# Substitutions in a Nanobody Directed at a Cyanobacterial Mrr Domain

The target was a restriction endonuclease type IV Mrr domain-containing protein from Cyanophyceae.

Target sequence: MYFPSELSLKKFLFVFFKVHGYEAATEVLLKGGGKADLITSAYIIECKKVLTRSHLFEAAGQLTTYLKARPDKLLVIAGLTPVSGMYDAKQAAQRLENVGYSVWFIDELEIFKSFYKRWYELF

Starting nanobody, numbered sequentially: EVQLAESGGGLVEPGGSLRLSCAASGRILPLVNAGWGRQAPGKQRELVATIDVDGDTDYVDSVKGRFTISRDNAKNTVYLQMNSLKPEDTAVYYCNAKASYSTTRSVESWGQGTQVTVSS

Predicted structure:
Amino acid sequence: MYFPSELSLKKFLFVFFKVHGYEAATEVLLKGGGKADLITSAYIIECKKVLTRSHLFEAAGQLTTYLKARPDKLLVIAGLTPVSGMYDAKQAAQRLENVGYSVWFIDELEIFKSFYKRWYELF
Amino acid sequence: EVQLAESGGGLVEPGGSLRLSCAASGRILPLVNAGWGRQAPGKQRELVATIDVDGDTDYVDSVKGRFTISRDNAKNTVYLQMNSLKPEDTAVYYCNAKASYSTTRSVESWGQGTQVTVSS
């Protein structure tokens, strides 16, 4: 699974939610400031091209700023599994999940892997 | 963790209809596979209807043509329309869902159940 940019990964997820009948919007300005990468009916999603340990904590910090504006949403960090530093990334992801975030390694989840094959056919 | 809440069970006469609902919540991806199981007194729980994320369905022979599973992803809800109900459909009906949090964290969940009773 490959994305040339963070923007292309964000577009992939946006299209995934829309195709499956979920409400979704990108680049959403929230009350109190801040711009969320992707909001769905259930989630606020921050996208990183690759989920390194440092990218995970950066995304968590961004998501924390949105929680007061939308306490009804679940906080998600989404991106690709890193080639280097995977163990550190997976440990960081587990720590974040223990405190209320969800971490989606897109290339490891069957629902997204299956959709990526269709995505390739569309684009 | 996935939380599943069933509703819509009750008492109905033979030939009647019921619509069961299952609301999913918690920290989940879109459900990969959802379904309805039932457990009659003295029997093991059995899956009777399944639906995947693309809307593909499957049924056990005893309910084919009478039961319809559907999903509304915008509401994160799964439905079971049960028509032409028979006394042998009497059971506790459980919502089933498989959800993923990561490749290594996948959970199959069952709801607490809703009673369906078909009697004259």
């Amino acid at each position: 699974m490959y994305f040339p940019s963070e923007l292309s990964l964000k577009k992939f997820l946006f299209v995934f939610f829309k195709v499956h009948g979920y409400e979704a919007a990108t680049e959403v300005l929230l009350k109190g400031g801040g711009k969320a990468d992707l909001i769905t009916s259930a989630y606020i999603i921050e996208c990183k091209k690759v989920l390194t340990r440092s990218h995970l904590f950066e995304a968590a910090g961004q998501l924390t700023t949105y929680l007061k504006a939308r306490p009804d949403k679940l906080l998600v960090i989404a991106g690709l599994t890193p080639v280097s530093g995977m163990y550190d990334a997976k440990q960081a992801a587990q720590r974040l999940e223990n405190v209320g975030y969800s971490v989606w390694f897109i290339d490891e989840l069957e629902i997204f892997k299956s959709f990526y094959k269709r995505w390739y056919e569309l684009f | 963790e996935v939380q599943l809440a069933e509703s819509g069970g009750g008492l109905v006469e033979p030939g009647g209809s019921l619509r069961l609902s299952c609301a999913a919540s918690g920290r989940i991806l879109p459900l990969v596979n959802a379904g309805w199981g039932r457990q009659a007194p003295g029997k093991q729980r059995e899956l009777v209807a399944t639906i995947d994320v693309d809307g593909d369905t499957d049924y056990v022979d005893s309910v084919k043509g009478r039961f319809t599973i559907s999903r509304d992803n915008a509401k994160n809800t799964v439905y079971l329309q049960m028509n032409s109900l028979k006394p042998e459909d009497t059971a506790v009906y459980y919502c089933n869902a498989k959800a993923s949090y990561s490749t290594t964290r996948s959970v199959e969940s069952w709801g607490q159940g809703t009673q369906v009773t078909v009697s004259s």

All structures and binding effects described here came from computational prediction, not measurement.

## Step 1. Positions 100 and 103

Asparagine in place of Ser100 and alanine in place of Thr103, both in CDR3, were expected to weaken binding. In the template, the best design so far, Ser100 grazed target Leu109 and Thr103 rested against target Glu108. The variant could not be placed reliably on the target, and neither substitution could be blamed separately.

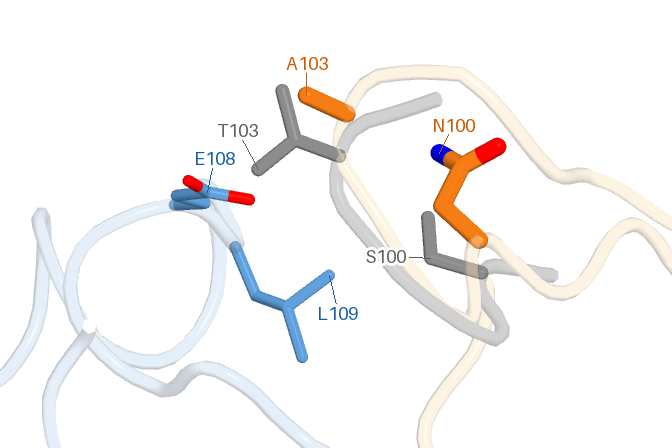
Asn100 and Ala103 near target Glu108 and Leu109, with old side chains gray, new ones orange and target residues blue. The close-ups each come from a single predicted structure, whose polar contacts are dashed; the text goes by what most predictions agree on, which may be fewer bonds.

## Step 2. Position 28

Asparagine in place of Ile28, in CDR1, was predicted to destabilize the complex. Ile28 had hydrogen-bonded to target Tyr43 through its backbone. Asparagine has the same backbone groups, so that contact did not explain why no dependable binding mode emerged.

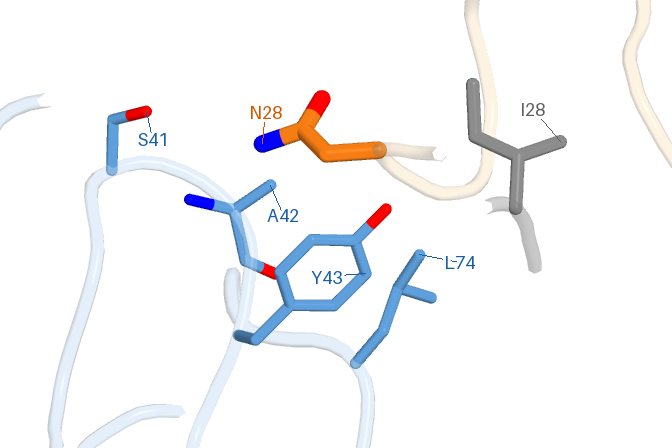
Asparagine in place of Ile28, overlaid on the template pose beside target Ser41, Ala42, Tyr43 and Leu74.

## Step 3. Positions 31, 101 and 103

Introducing tryptophan in place of Leu31, arginine in place of Tyr101 and glutamate in place of Thr103 decreased the predicted affinity. Leu31 had brushed target Ile111, and Tyr101 had lightly touched target Glu97, Val103 and Trp104. Glutamate at 103 might have been repelled by target Glu108, but with three substitutions and an uncertain pose, the cause remained open.

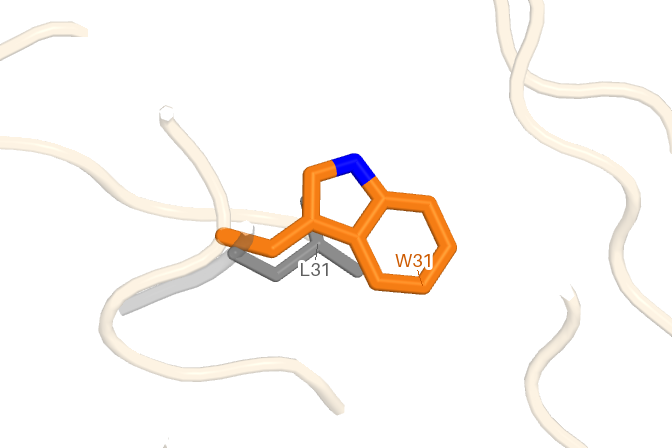
Tryptophan in place of Leu31, with no target residue near enough to be drawn.

## Step 4. Position 101

With isoleucine in place of Tyr101, modelled binding was worse. The substitution exchanged an aromatic ring for a smaller, branched side chain, and the complex could no longer be modelled with confidence. The tyrosine's marginal contacts offered little explanation.

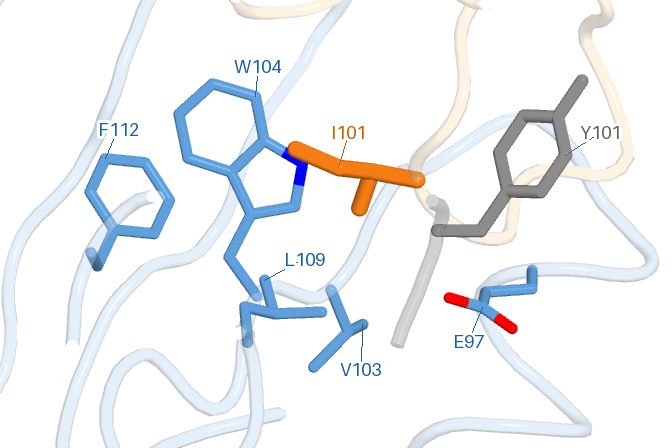
Isoleucine in place of Tyr101, near target Glu97, Val103, Trp104, Leu109 and Phe112.

## Step 5. Positions 53 and 101

Isoleucine in place of both Val53 and Tyr101 was expected to leave binding about as it was. In CDR2, Val53 had lain against target His20 and Ile111; the longer isoleucine also reached Phe16 and Tyr22. Ile101 made no consistent contact. Binder Arg27 and Leu31 gained packing against target Leu74 and Trp104, respectively, while Arg27 and Ile28 lost their hydrogen bonds and Leu29 left Trp104.

Comparison with step 4 suggested that Ile53 offset the cost of Ile101, perhaps by covering more aromatic surface. The template was nevertheless retained.

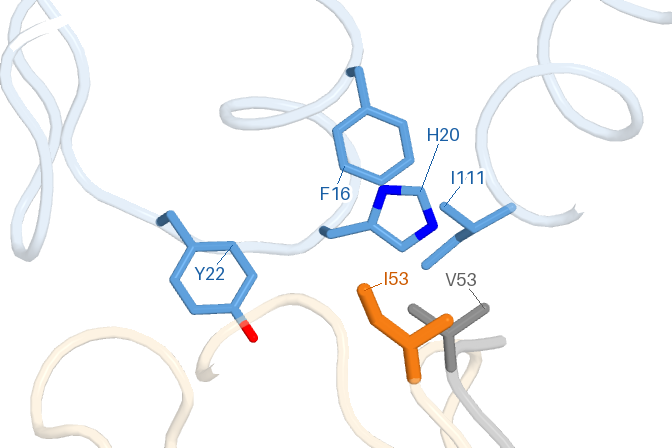
Isoleucine in place of Val53, among target Phe16, His20, Tyr22 and Ile111.

## Step 6. Positions 101 and 105

Glycine in place of Tyr101, with glutamate in place of Arg105, was predicted to be destabilizing. Arg105, in CDR3, had formed a salt bridge with target Glu97. Reversing its charge could have turned attraction into repulsion, and glycine may have loosened the loop. No trustworthy pose was available to test either idea.

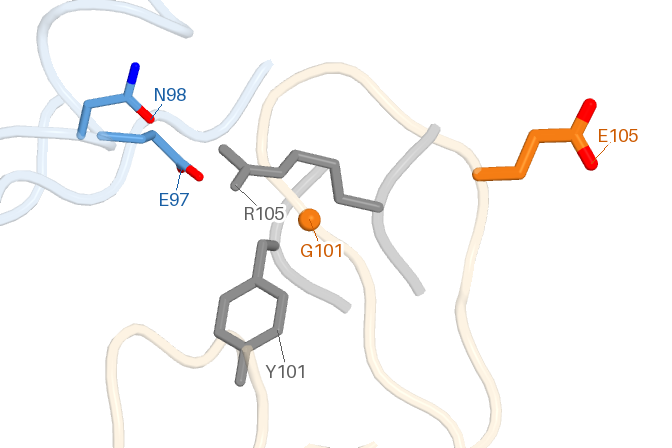
Glycine in place of Tyr101 and glutamate in place of Arg105, with target Glu97 and Asn98.

## Step 7. Positions 27 and 101

Introducing asparagine in place of Arg27 and arginine in place of Tyr101 lowered the computed affinity. Arg27, in CDR1, had hydrogen-bonded to the backbone of target Glu97 and lain against Gly100. Asparagine may have been too short to do the same, although the variant's position was unresolved and Arg101 could also have been responsible.

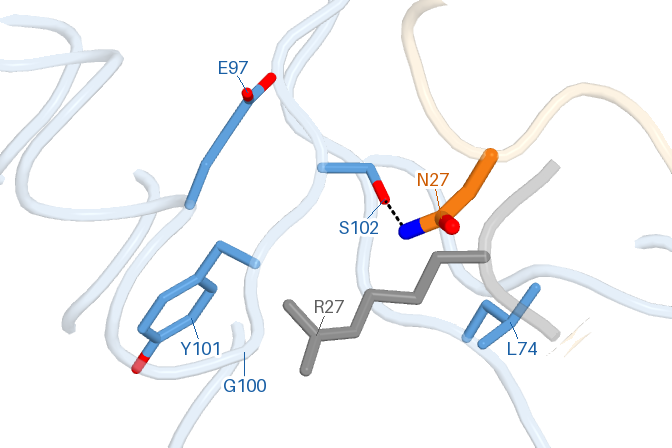
Asparagine in place of Arg27, near target Leu74, Glu97, Gly100, Tyr101 and Ser102.

## Step 8. Positions 28, 32 and 53

With phenylalanine in place of Ile28, serine in place of Val32 and proline in place of Val53, predicted binding was poorer. Both valines had contacted target Ile111. Serine offers little nonpolar surface and proline constrains the backbone, so either might have disturbed this patch. Without a credible pose, their effects could not be separated from that of the bulkier Phe28.

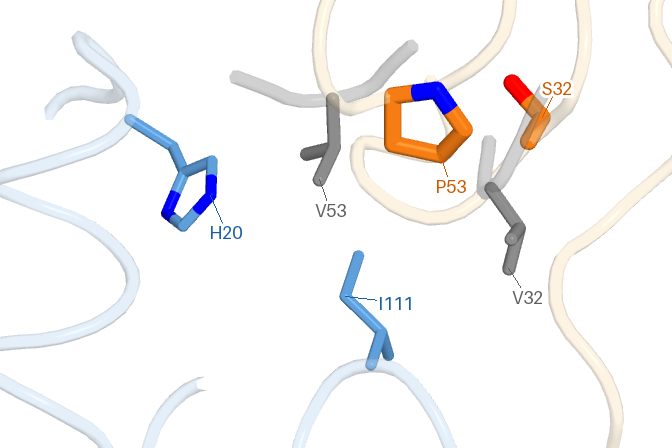
Proline in place of Val53 and serine in place of Val32, beside target His20 and Ile111.

## Step 9. Positions 101 and 103

Histidine in place of Tyr101 and serine in place of Thr103 were expected to weaken binding. Serine kept the hydroxyl of threonine but lacked its methyl group, possibly reducing contact with target Glu108, while histidine supplied a smaller ring. Even these moderate substitutions left the binding mode uncertain.

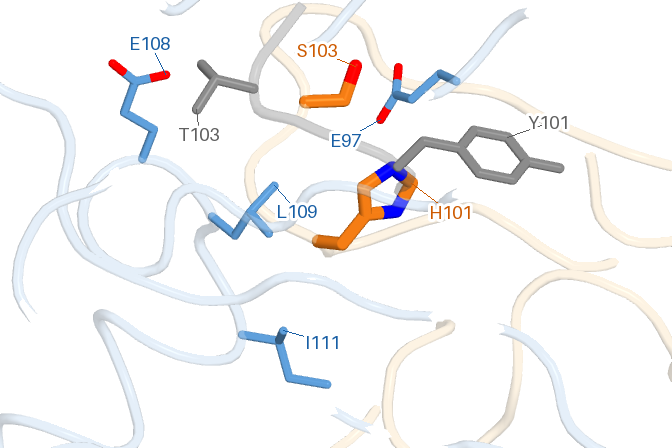
Serine in place of Thr103 and histidine in place of Tyr101, overlaid on the template pose near target Glu97, Glu108, Leu109 and Ile111.

## Step 10. Positions 28, 53 and 101

Asparagine in place of Ile28, with isoleucine in place of both Val53 and Tyr101, was predicted to stabilize the complex. The nanobody shifted on the target. Asn28 gave up the bond to target Tyr43 and skimmed Ser41 and Ala42. Ile53 lay against target Phe16, His20 and Tyr22, and the backbone of Ile101 hydrogen-bonded to target Trp104.

Binder Thr104 gained a hydrogen bond to target Glu97, whereas Arg27 lost its bond to that residue's backbone. Binder Leu29 and Pro30 lost their packing against target Trp104 and Phe17, respectively.

Asn28, unfavorable alone, was the only difference from step 5. Its value therefore depended on the accompanying substitutions, perhaps because together they permitted the new pose. This variant became the template.

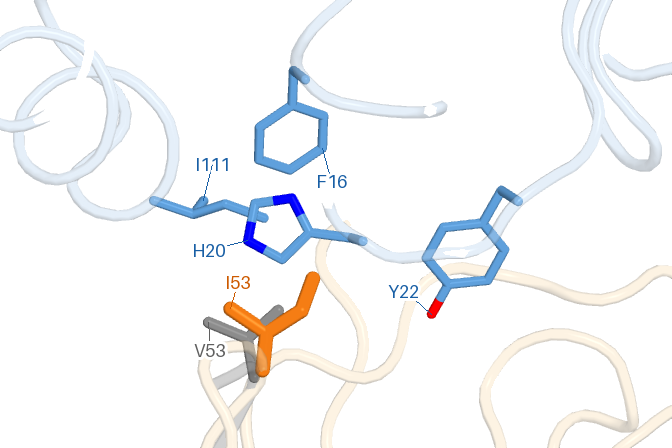
Isoleucine in place of Val53, shown with target Phe16, His20, Tyr22 and Ile111.

## Step 11. Positions 27 and 103

Introducing lysine in place of Arg27 and leucine in place of Thr103 reduced the predicted affinity. In the new template, Arg27 touched the target only lightly, but Thr103 hydrogen-bonded to the backbone of target Val103 and Phe105 and also packed against Phe105. Leucine has no hydroxyl to bond with this strand, a plausible but unisolated reason why no reliable pose emerged.

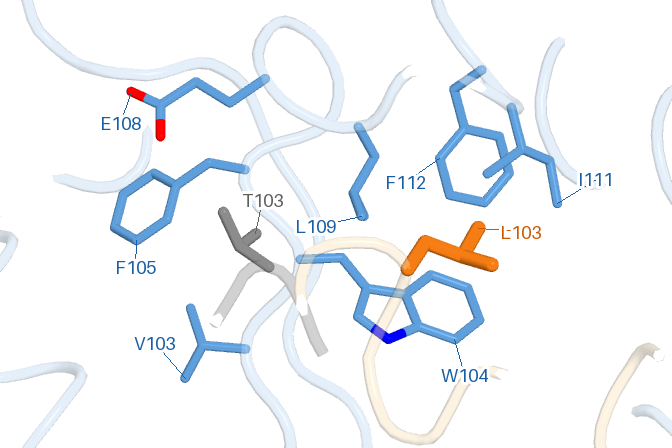
Leucine in place of Thr103, overlaid on the template pose near target Val103, Trp104, Phe105 and Glu108.

## Step 12. Positions 54, 103 and 105

With glutamate in place of Asp54 and leucine in place of both Thr103 and Arg105, modelled binding was worse. Asp54, in CDR2, had hydrogen-bonded to target His20 and formed a salt bridge with Arg118; glutamate preserved the charge but lengthened the reach. Arg105 had contacted target Glu97 and hydrogen-bonded to target Ser102. The leucines removed two polar side chains at once, a possible cause that the uncertain complex could not confirm.

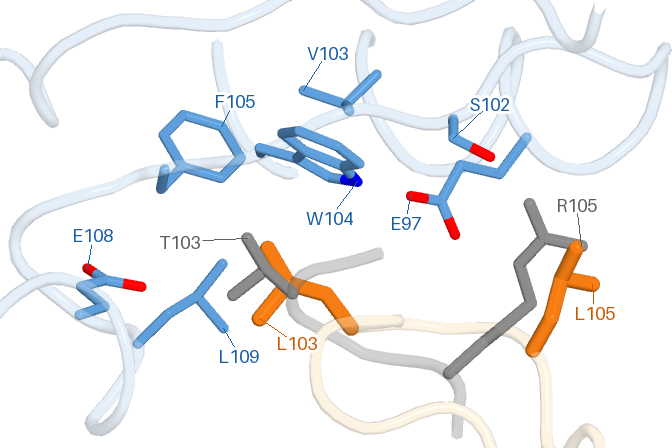
Leucine in place of Thr103 and Arg105, near target Glu97, Ser102, Val103, Trp104 and Phe105.

## Step 13. Positions 53 and 101

Serine in place of Ile53 and tyrosine in place of Ile101 were expected to weaken binding greatly. No convincing pose remained. The small, polar serine probably could not cover target Phe16, His20 and Tyr22 as isoleucine had. The restored tyrosine may also have fitted poorly where Ile101 had made its backbone bond to target Trp104.

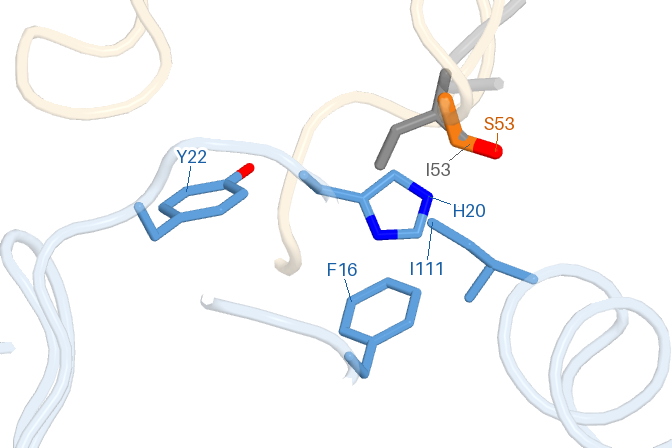
Serine in place of Ile53, facing target Phe16, His20, Tyr22 and Ile111.

## Step 14. Position 100

Threonine in place of Ser100 was predicted to be stabilizing. Serine had only grazed target Tyr43; threonine, with its extra methyl group, also brushed Leu109 and Ile111. Binder Arg27 gained a hydrogen bond to the backbone of target Pro71, while Thr104 lost its bond to target Glu97 and Arg105 its packing there. These mixed changes did not fully explain the gain, although the methyl group may have suited its nonpolar neighbors. Thr100 joined the template.

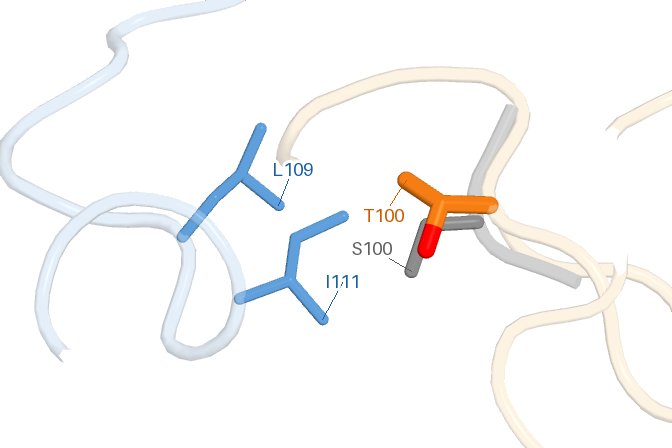
Threonine in place of Ser100, beside target Leu109 and Ile111.

## Step 15. Positions 29 and 30

Introducing isoleucine in place of Leu29 and valine in place of Pro30, both in CDR1, increased the predicted affinity. Ile29 kept leucine's contact with target Tyr43 but not Leu74. Val30 retained proline's packing against target Tyr22 and Tyr43, added Phe17 and made a backbone hydrogen bond to Tyr43. Binder Ile53 also renewed its contact with target Phe16.

Unlike proline, valine has a backbone NH, which may account for the new bond, although neither substitution was tested alone. Both were kept.

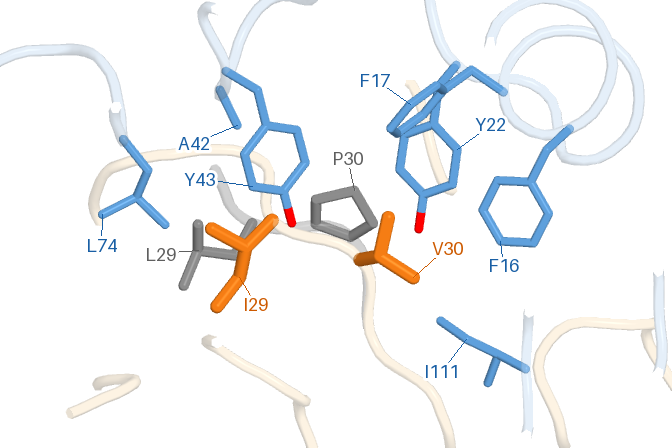
Valine in place of Pro30 and isoleucine in place of Leu29, near target Phe17, Tyr22, Tyr43 and Leu74.

## The resulting design

The best design came from step 15 and carried Asn28, Ile29, Val30, Ile53, Thr100 and Ile101. Its interface was modelled with confidence, and it was predicted to bind far better than the starting nanobody.

Final sequence: EVQLAESGGGLVEPGGSLRLSCAASGRNIVLVNAGWGRQAPGKQRELVATIDIDGDTDYVDSVKGRFTISRDNAKNTVYLQMNSLKPEDTAVYYCNAKATISTTRSVESWGQGTQVTVSS

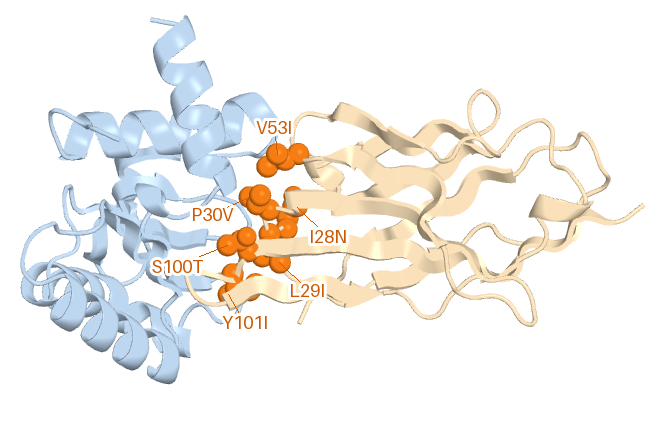
The final complex, with the target pale blue, the binder pale orange and substituted side chains as orange spheres.

## What the predictions favored

The predictions favored branched, nonpolar side chains on the target's aromatic and hydrophobic surface: binder Ile29 and Val30 against Tyr43, Val30 also against Phe17 and Tyr22, Val32 against Ile111, and Ile53 against Phe16 and His20. Threonine was preferred to serine at binder position 100.

Along the target strand from Ser102 to Phe105, they favored hydrogen bonding, supplied by the backbone of binder Ile101 and by the small, hydroxyl-bearing Thr103. Complementary charges flanked these contacts, with binder Asp54 opposite target Arg118 and binder Arg105 opposite target Glu97. Binder Arg27 bonded to the backbone of target Pro71, and framework Asn73 to that of target His20.

The predictions argued against serine or proline at binder position 53 and against replacing Arg27, Thr103 or Arg105, although each was tested only in combination. Asn28 and Ile101 were unfavorable as single substitutions and were favored only together, in the company of Ile53.